Tuning a minibinder against a DjlA N-terminal domain protein

The target is the co-chaperone DjlA N-terminal domain-containing protein from Rhodocytophaga.

Target sequence: MTSLQIDSQQEAYLAILYALVSVDEQVTVEETDKLIHVLLKDPLFKDTDLMAVYKKVQLINQSIRYDGYKLIEMAAPKISKELRSSLFKQAVEMLQADGIVFRVEKELLQHLRNHLFKD

Starting binder, the first lead: MSERERERVRRIAEKIVEAARRQLPLLDQYVDLMFFVLYDAGRSAEEFEEMAEAMLEILEEEGERDPRVWPAVEHFRRLARELEREEEEERRRR

Folding the sequences together gives this model.
Amino acid sequence: MTSLQIDSQQEAYLAILYALVSVDEQVTVEETDKLIHVLLKDPLFKDTDLMAVYKKVQLINQSIRYDGYKLIEMAAPKISKELRSSLFKQAVEMLQADGIVFRVEKELLQHLRNHLFKD
Amino acid sequence: MSERERERVRRIAEKIVEAARRQLPLLDQYVDLMFFVLYDAGRSAEEFEEMAEAMLEILEEEGERDPRVWPAVEHFRRLARELEREEEEERRRR
């Protein structure tokens, strides 16, 4: 029984990007920097306490044993239809540091694509 | 600290310097997020304290003088010390 849920677009957006950055268990400085800049720049997060959102997402993540596929499944329905294409573009750009995306990241990106665009 | 680990610390310091020089309006949030995302990826509080000390040494060696940079790095260091104290307190209760 999980009592924690993704309740906002901010939580969902952050959860999706974090799942992608952390999928191979090697969170790099460069990926972290890109994630943070997305969070600080995007109007969605205007007036948002980012640390509170991050901490809640991490509590949810802990409750599902850091299963990035499950985290995306919980988060994608909470993203408004207007934001889904831009979110996916941000996710791809964030992961393409040198134009290379690892197989594990490609698989999780496809999972995200399926959950954002199959509705 | 290995040369590879020192180079990783240098990259963290460079990101903080860049954010400060670009006048990132939420610099404290940037530092908090950088710290905790990396911590949750498996680094211990002790590792962060070592990184914070190395970061200060690197900035001194490079002659960094921007008044926004040192408080941001010190903020990172303070987070490491607070986390280490919390981890030590938890160990004593057991």

All the structures and binding effects here are computed by a prediction model, not measured in a lab.

1. Should the binder carry L to R at position 33, its predicted affinity falls sharply. In the current lead, this helix 2 leucine nestles among the target's I36, L50, M51 and Y54. With arginine, the model cannot settle on a bound arrangement, probably because such a greasy patch offers a charge no partner.

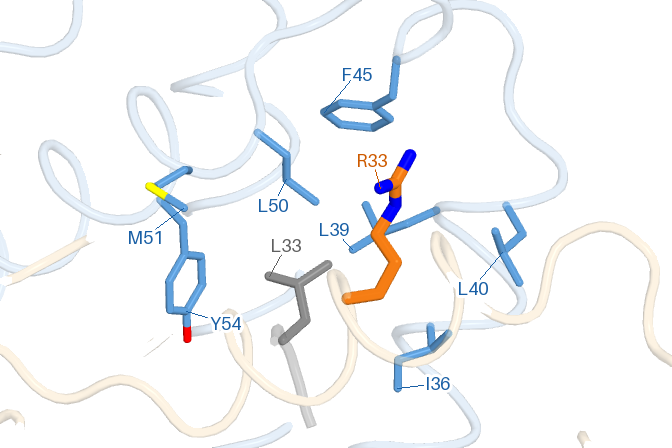
L to R at position 33 beside target I36, L50, M51 and Y54, with the old side chain gray, the new one orange and target residues blue. Each close-up shows one of several predicted models, with close polar atoms joined by dashes; the text counts only contacts that most of the models share.

2. The variant with K to D at position 15, M to F at 34 and F to Y at 36 looks, in the model, like a much worse binder than the current lead. On helix 1, the binder's K15 forms a salt bridge with target D33, and aspartate turns that attraction into a likely repulsion. On helix 2, F34 loses touch with target D33, while Y36 keeps the old contacts with target M51 and Y54. The charge reversal is a natural suspect, though this step cannot isolate it.

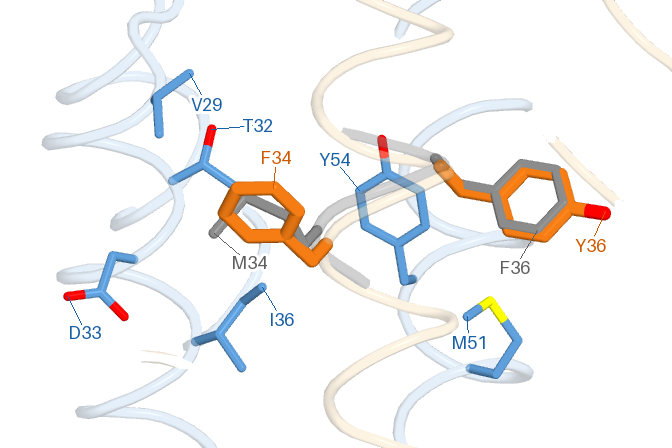
M to F at position 34 and F to Y at 36, with target V29, T32, D33, I36, M51 and Y54.

3. With L to E at position 24, Q to L at 29 and D to E at 32, the binder is predicted to perform far worse than the current lead. The original residues, in the loop and helix 2, rest against target L40, L50 and M51, respectively. No reliable complex emerges for the variant, so the damage cannot be traced to any one mutation.

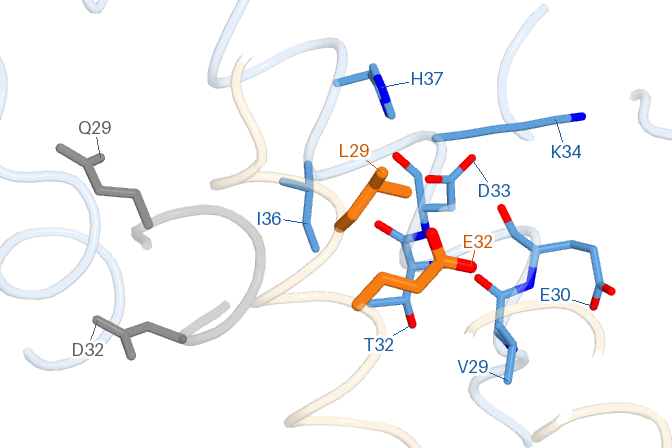
Q to L at position 29 and D to E at 32, overlaid on the earlier design's pose, with target residues including D33, I36 and H37.

4. Mutating D to I at position 32, V to A at 37 and D to S at 40 gives a binder expected to associate far less readily than the current lead. In the lead, D32 touches target M51, V37 lies against target T32 and Y54, and D40 hydrogen-bonds to that tyrosine. The variant's placement is uncertain, but shortening two side chains may leave target Y54 poorly supported.

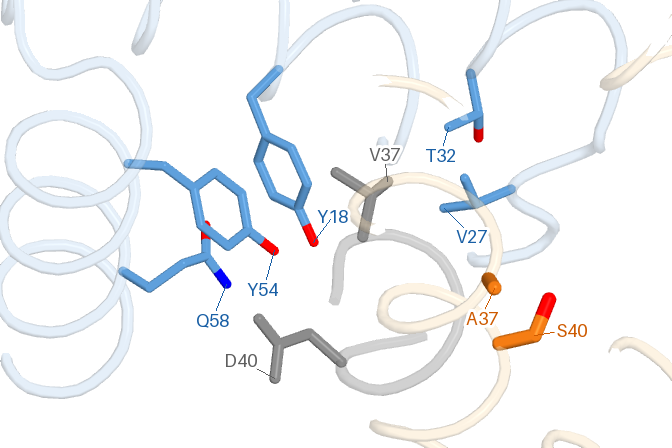
D to S at position 40 and V to A at 37, overlaid on the earlier design's pose, near target T32 and Y54.

5. Swapped into the current lead, K to N at position 15, L to E at 26 and M to V at 34 impair predicted binding. The binder's N15 still touches target D33 but cannot form a salt bridge, and E26 in the loop only grazes target L40. Where methionine spans target V29, T32, D33 and I36, the shorter valine reaches only I36. Any of these losses could contribute.

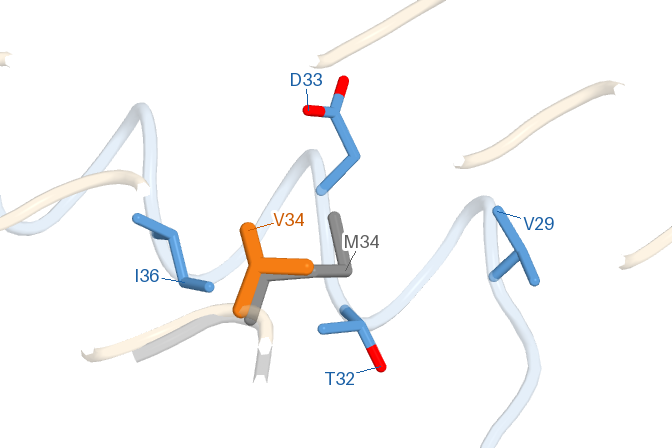
M to V at position 34, with target V29, T32, D33 and I36.

6. Should the binder take L to V at position 24, L to W at 33 and M to F at 34, its computed affinity drops steeply. The binder's W33 keeps the leucine's partners and adds target L39, but its neighbours Q29 and D32 come away from target L50 and M51. V24 lets go of target L40, and F34 of target D33. Tryptophan may be bulky enough to displace its surroundings, though it is not tested alone.

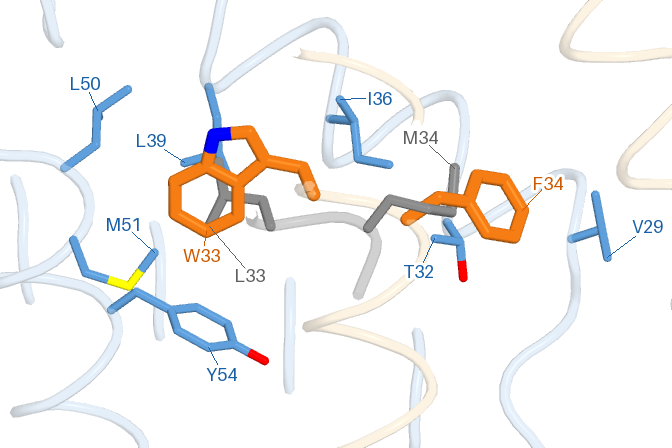
L to W at position 33 and M to F at 34, with target residues including I36, L39, L50 and Y54.

7. The variant with R to M at position 8 looks like a better binder than the current lead in the prediction. The helix 1 arginine has no lasting contact with the target, whereas methionine settles against target V29, and the binder's R11 joins it there. A flexible, nonpolar chain plausibly covers that valine better than a charged one. This design becomes the current lead.

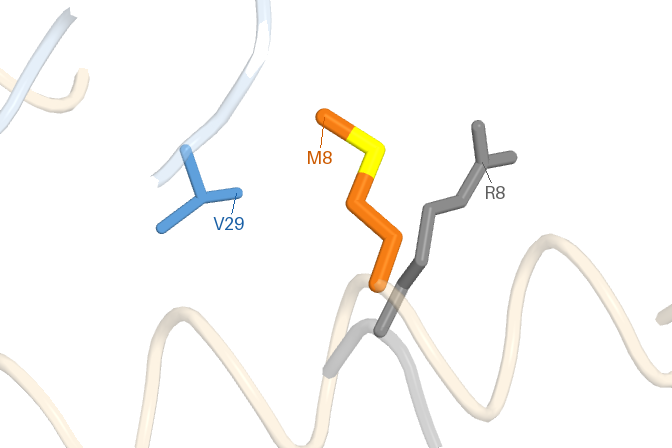
R to M at position 8, beside target V29.

8. Against the target, Y to M at position 30 is predicted to perform far worse than the current lead. This helix 2 tyrosine hydrogen-bonds to target D33 and lays its ring against I36, H37 and L40. Methionine retains only L40, and the binder's M8 and R11 also slip off target V29. The site seems to need the ring, the hydroxyl or both.

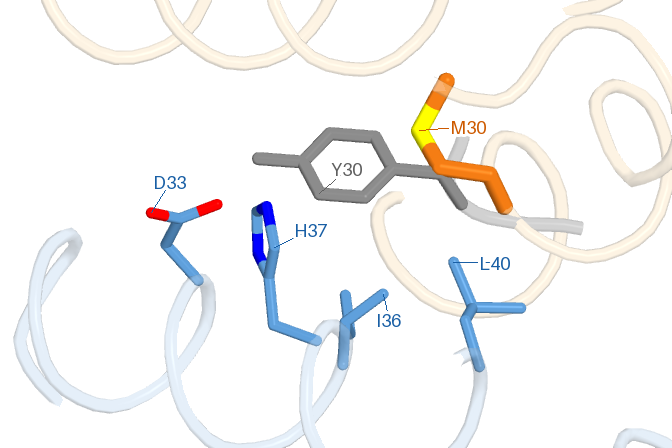
Y to M at position 30, with target D33, I36, H37 and L40.

9. A binder with K to L at position 15, Y to R at 30 and D to L at 40 associates far less readily than the current lead, according to the model. No dependable bound structure appears. The replaced residues supply the salt bridge and hydrogen bond to target D33 and the hydrogen bond to target Y54, so disturbing them together probably costs too much.

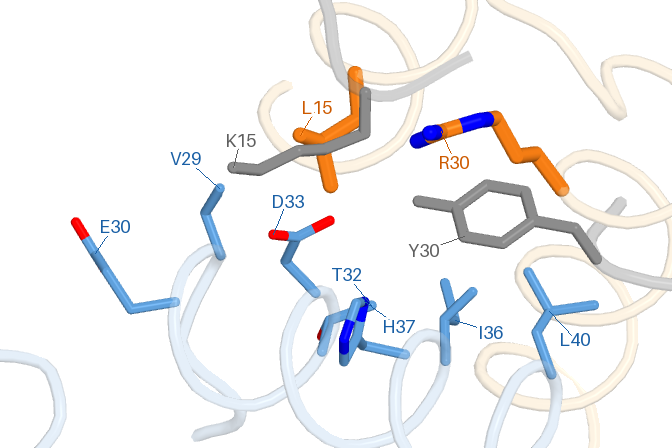
Y to R at position 30 and K to L at 15, with target residues including D33, I36, H37 and L40.

10. Placed in the current lead, A to P at position 45 weakens modelled binding. Neither residue makes a stable contact with the target from this spot in helix 3, and the only contact lost is between binder R11 and target V29. Proline may subtly alter the backbone, but the contacts do not explain the result.

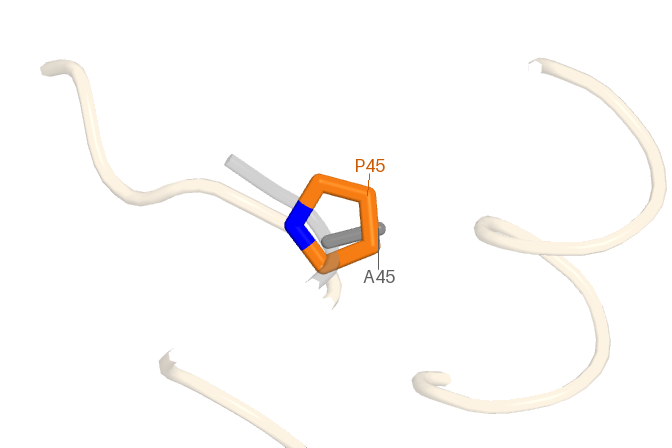
A to P at position 45, with no target residue near enough to draw.

11. Should the binder carry Q to W at position 29, its affinity is expected to fall. In the current lead, this glutamine only brushes target L40, T48 and L50, while tryptophan presses against target D49 and L50. The closer contact brings no benefit, and the reason is unclear.

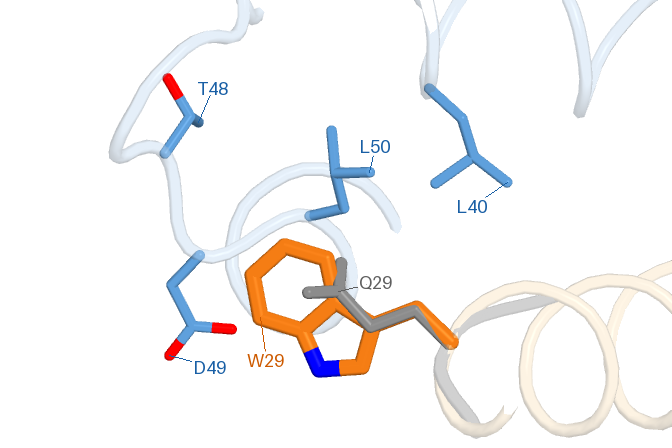
Q to W at position 29, with target L40, T48, D49 and L50.

12. The variant with M to F at position 34 looks neither better nor worse than the current lead in the model. Phenylalanine keeps target T32, D33 and I36 but loses V29, and the binder's M8 and L24 lose their contacts too. The ring appears tolerable, which suggests that the accompanying mutations mattered more in steps 2 and 6. The lead keeps its methionine.

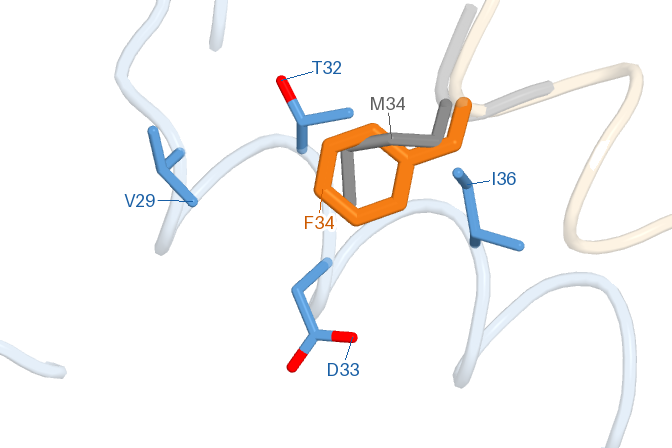
M to F at position 34, with target V29, T32, D33 and I36.

13. With R to Q at position 11, predicted performance is on par with the current lead. Glutamine gives up the salt bridge to target E30 but still leans on target V29. That charge pair seems dispensable, as solvent-exposed ones often are. The arginine stays in the lead.

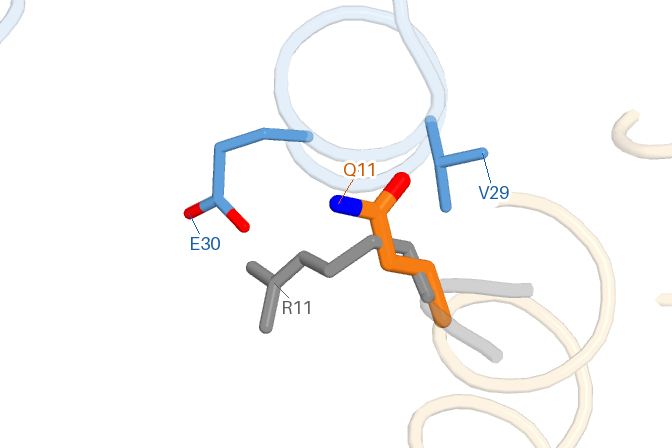
R to Q at position 11, beside target V29 and E30.

14. The variant with V to T at position 37 is modelled to associate less readily than the current lead. Threonine has nearly the shape of valine but trades a methyl for a hydroxyl. It keeps target T32 and loses target Y54, suggesting that this spot prefers a fully nonpolar side chain.

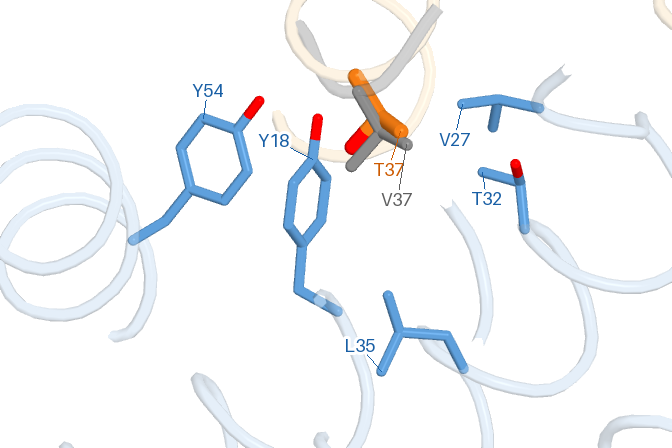
V to T at position 37, with target Y18, V27, T32, L35 and Y54.

15. Introduced into the current lead, D to L at position 32 impairs computed binding. Leucine might seem a natural match for target M51, yet it makes less contact there than aspartate does. Some new packing appears elsewhere, but binder K15 loses its salt bridge to target D33, binder D40 its hydrogen bond to target Y54, and binder A41 its contact with target V27. The aspartate may help set how the whole binder sits.

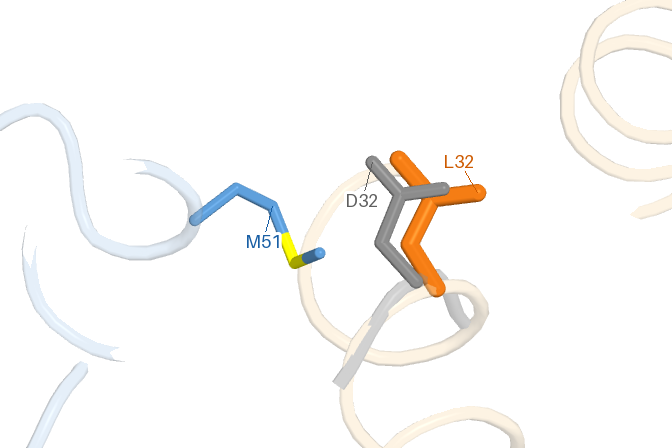
D to L at position 32, beside target M51.

16. Should the binder carry L to Y at position 24, L to Y at 33 and D to H at 40, its predicted affinity falls a long way. The binder's Y24 still meets target L40. Y33 gains target L40 and a hydrogen bond to the backbone of M51, but loses Y54. H40 rests against target Y54 and Q58 without the old hydrogen bond. The blame cannot be divided, but as in step 6, a large ring at 33 accompanies a poor result.

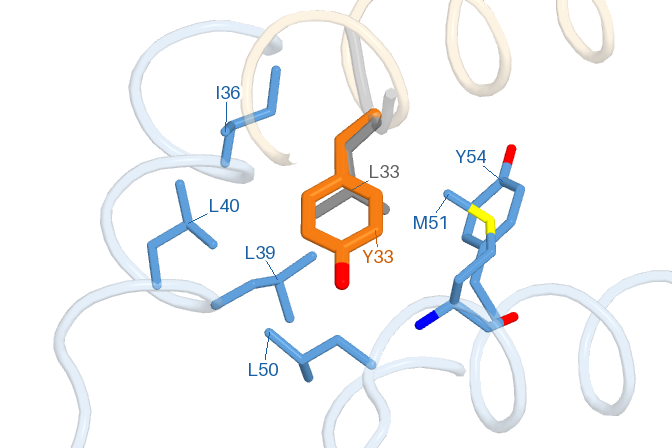
L to Y at position 33, with target I36, L39, L40, L50, M51 and Y54.

17. The variant with Q to L at position 29, D to M at 32 and M to H at 34 looks like a far worse binder than the current lead, and the model finds no trustworthy way to seat it. It gives up the aspartate next to target M51 and puts a polar ring where methionine covers target V29 and I36. Either could plausibly hurt.

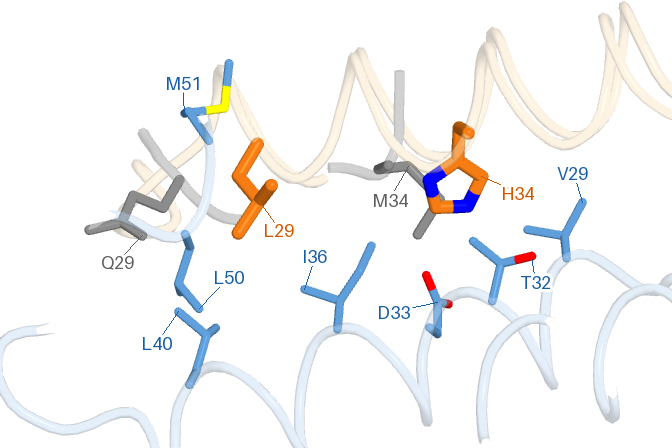
M to H at position 34 and Q to L at 29, with target residues including V29, T32, I36 and L50.

18. With R to E at position 11, M to F at 34 and F to M at 36, the binder performs worse than the current lead in the prediction. Its E11 puts a negative charge near target E30, F34 again misses target V29, and M36 keeps the old contacts while adding packing on target Y54. Since step 13 tolerates a neutral residue at 11, repulsion is a possible cause, though the mutations are not separated.

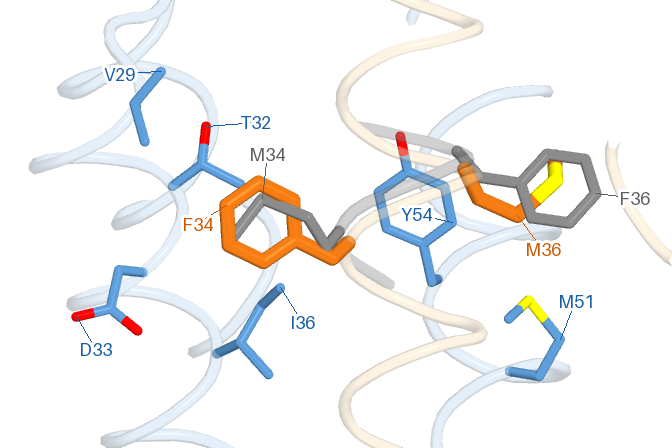
M to F at position 34 and F to M at 36, with target V29, T32, D33, I36, M51 and Y54.

19. Mutating F to N at position 36, V to I at 37 and L to N at 38 yields a binder predicted to associate more readily than the current lead. On helix 2, N36 lies against target M51 and Y54, without the earlier backbone hydrogen bond. I37 keeps target T32 and Y54 and also reaches I36, while N38 leaves target V29 and just skims T32. The binder's Q29 gains a hydrogen bond to the backbone of target L50. Fuller nonpolar packing at 37 would fit step 14, but no single mutation can be credited. All three are carried forward.

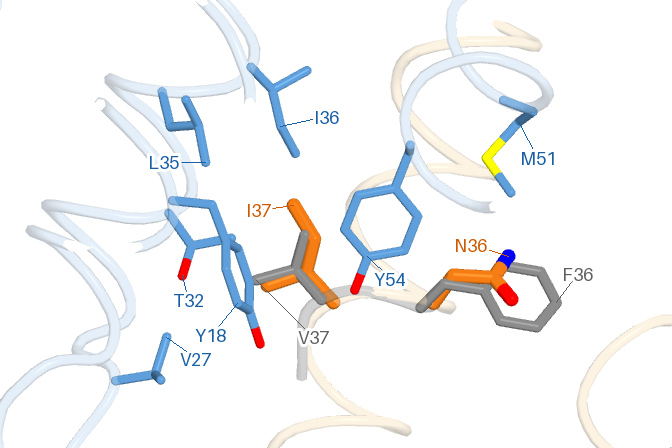
V to I at position 37 and F to N at 36, with target residues including T32, I36, M51 and Y54.

The best design overall combines the mutations from steps 7 and 19. It is predicted to bind far better than the starting binder, with a confidently modelled interface.

Final sequence: MSEREREMVRRIAEKIVEAARRQLPLLDQYVDLMFNINYDAGRSAEEFEEMAEAMLEILEEEGERDPRVWPAVEHFRRLARELEREEEEERRRR

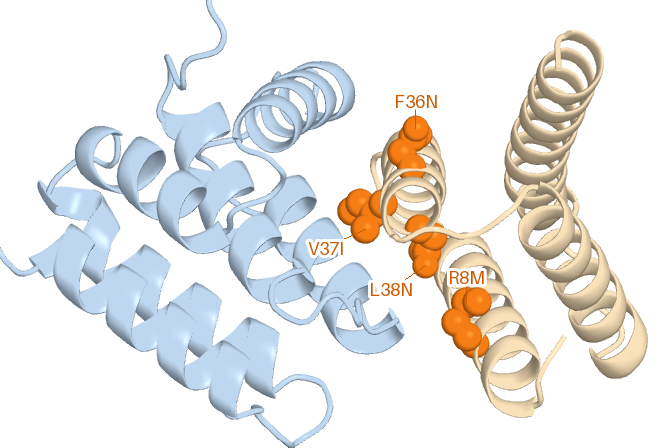
The whole final complex, with the target pale blue, the binder pale orange and side chains that differ from the start as orange spheres.

So what does this target want? The predictions favor an interface built around the binder's helix 2. Leucine at 33 fills the patch formed by target I36, L50, M51 and Y54, and tyrosine at 30 combines packing with a hydrogen bond to target D33. Position 34 takes methionine or phenylalanine, and 37 suits a branched, nonpolar side chain, isoleucine in the best design. Aspartate is preferred to leucine at 32, and glutamine to tryptophan at 29.

On helix 1, the predictions favor methionine at 8 to cover target V29, while 11 accepts arginine or glutamine. Lysine at 15, paired with target D33, and aspartate at 40, bonded to target Y54, look worth keeping, although neither is mutated alone. The asparagines at 36 and 38 are supported only in combination with isoleucine at 37.

The predictions argue against arginine at 33, methionine at 30, threonine at 37 and proline at 45. More tentatively, they discourage large rings at 33 and acidic residues facing target E30 and D33. A bigger or greasier side chain is no guarantee of better predicted binding, especially when its neighbours lose their own contacts.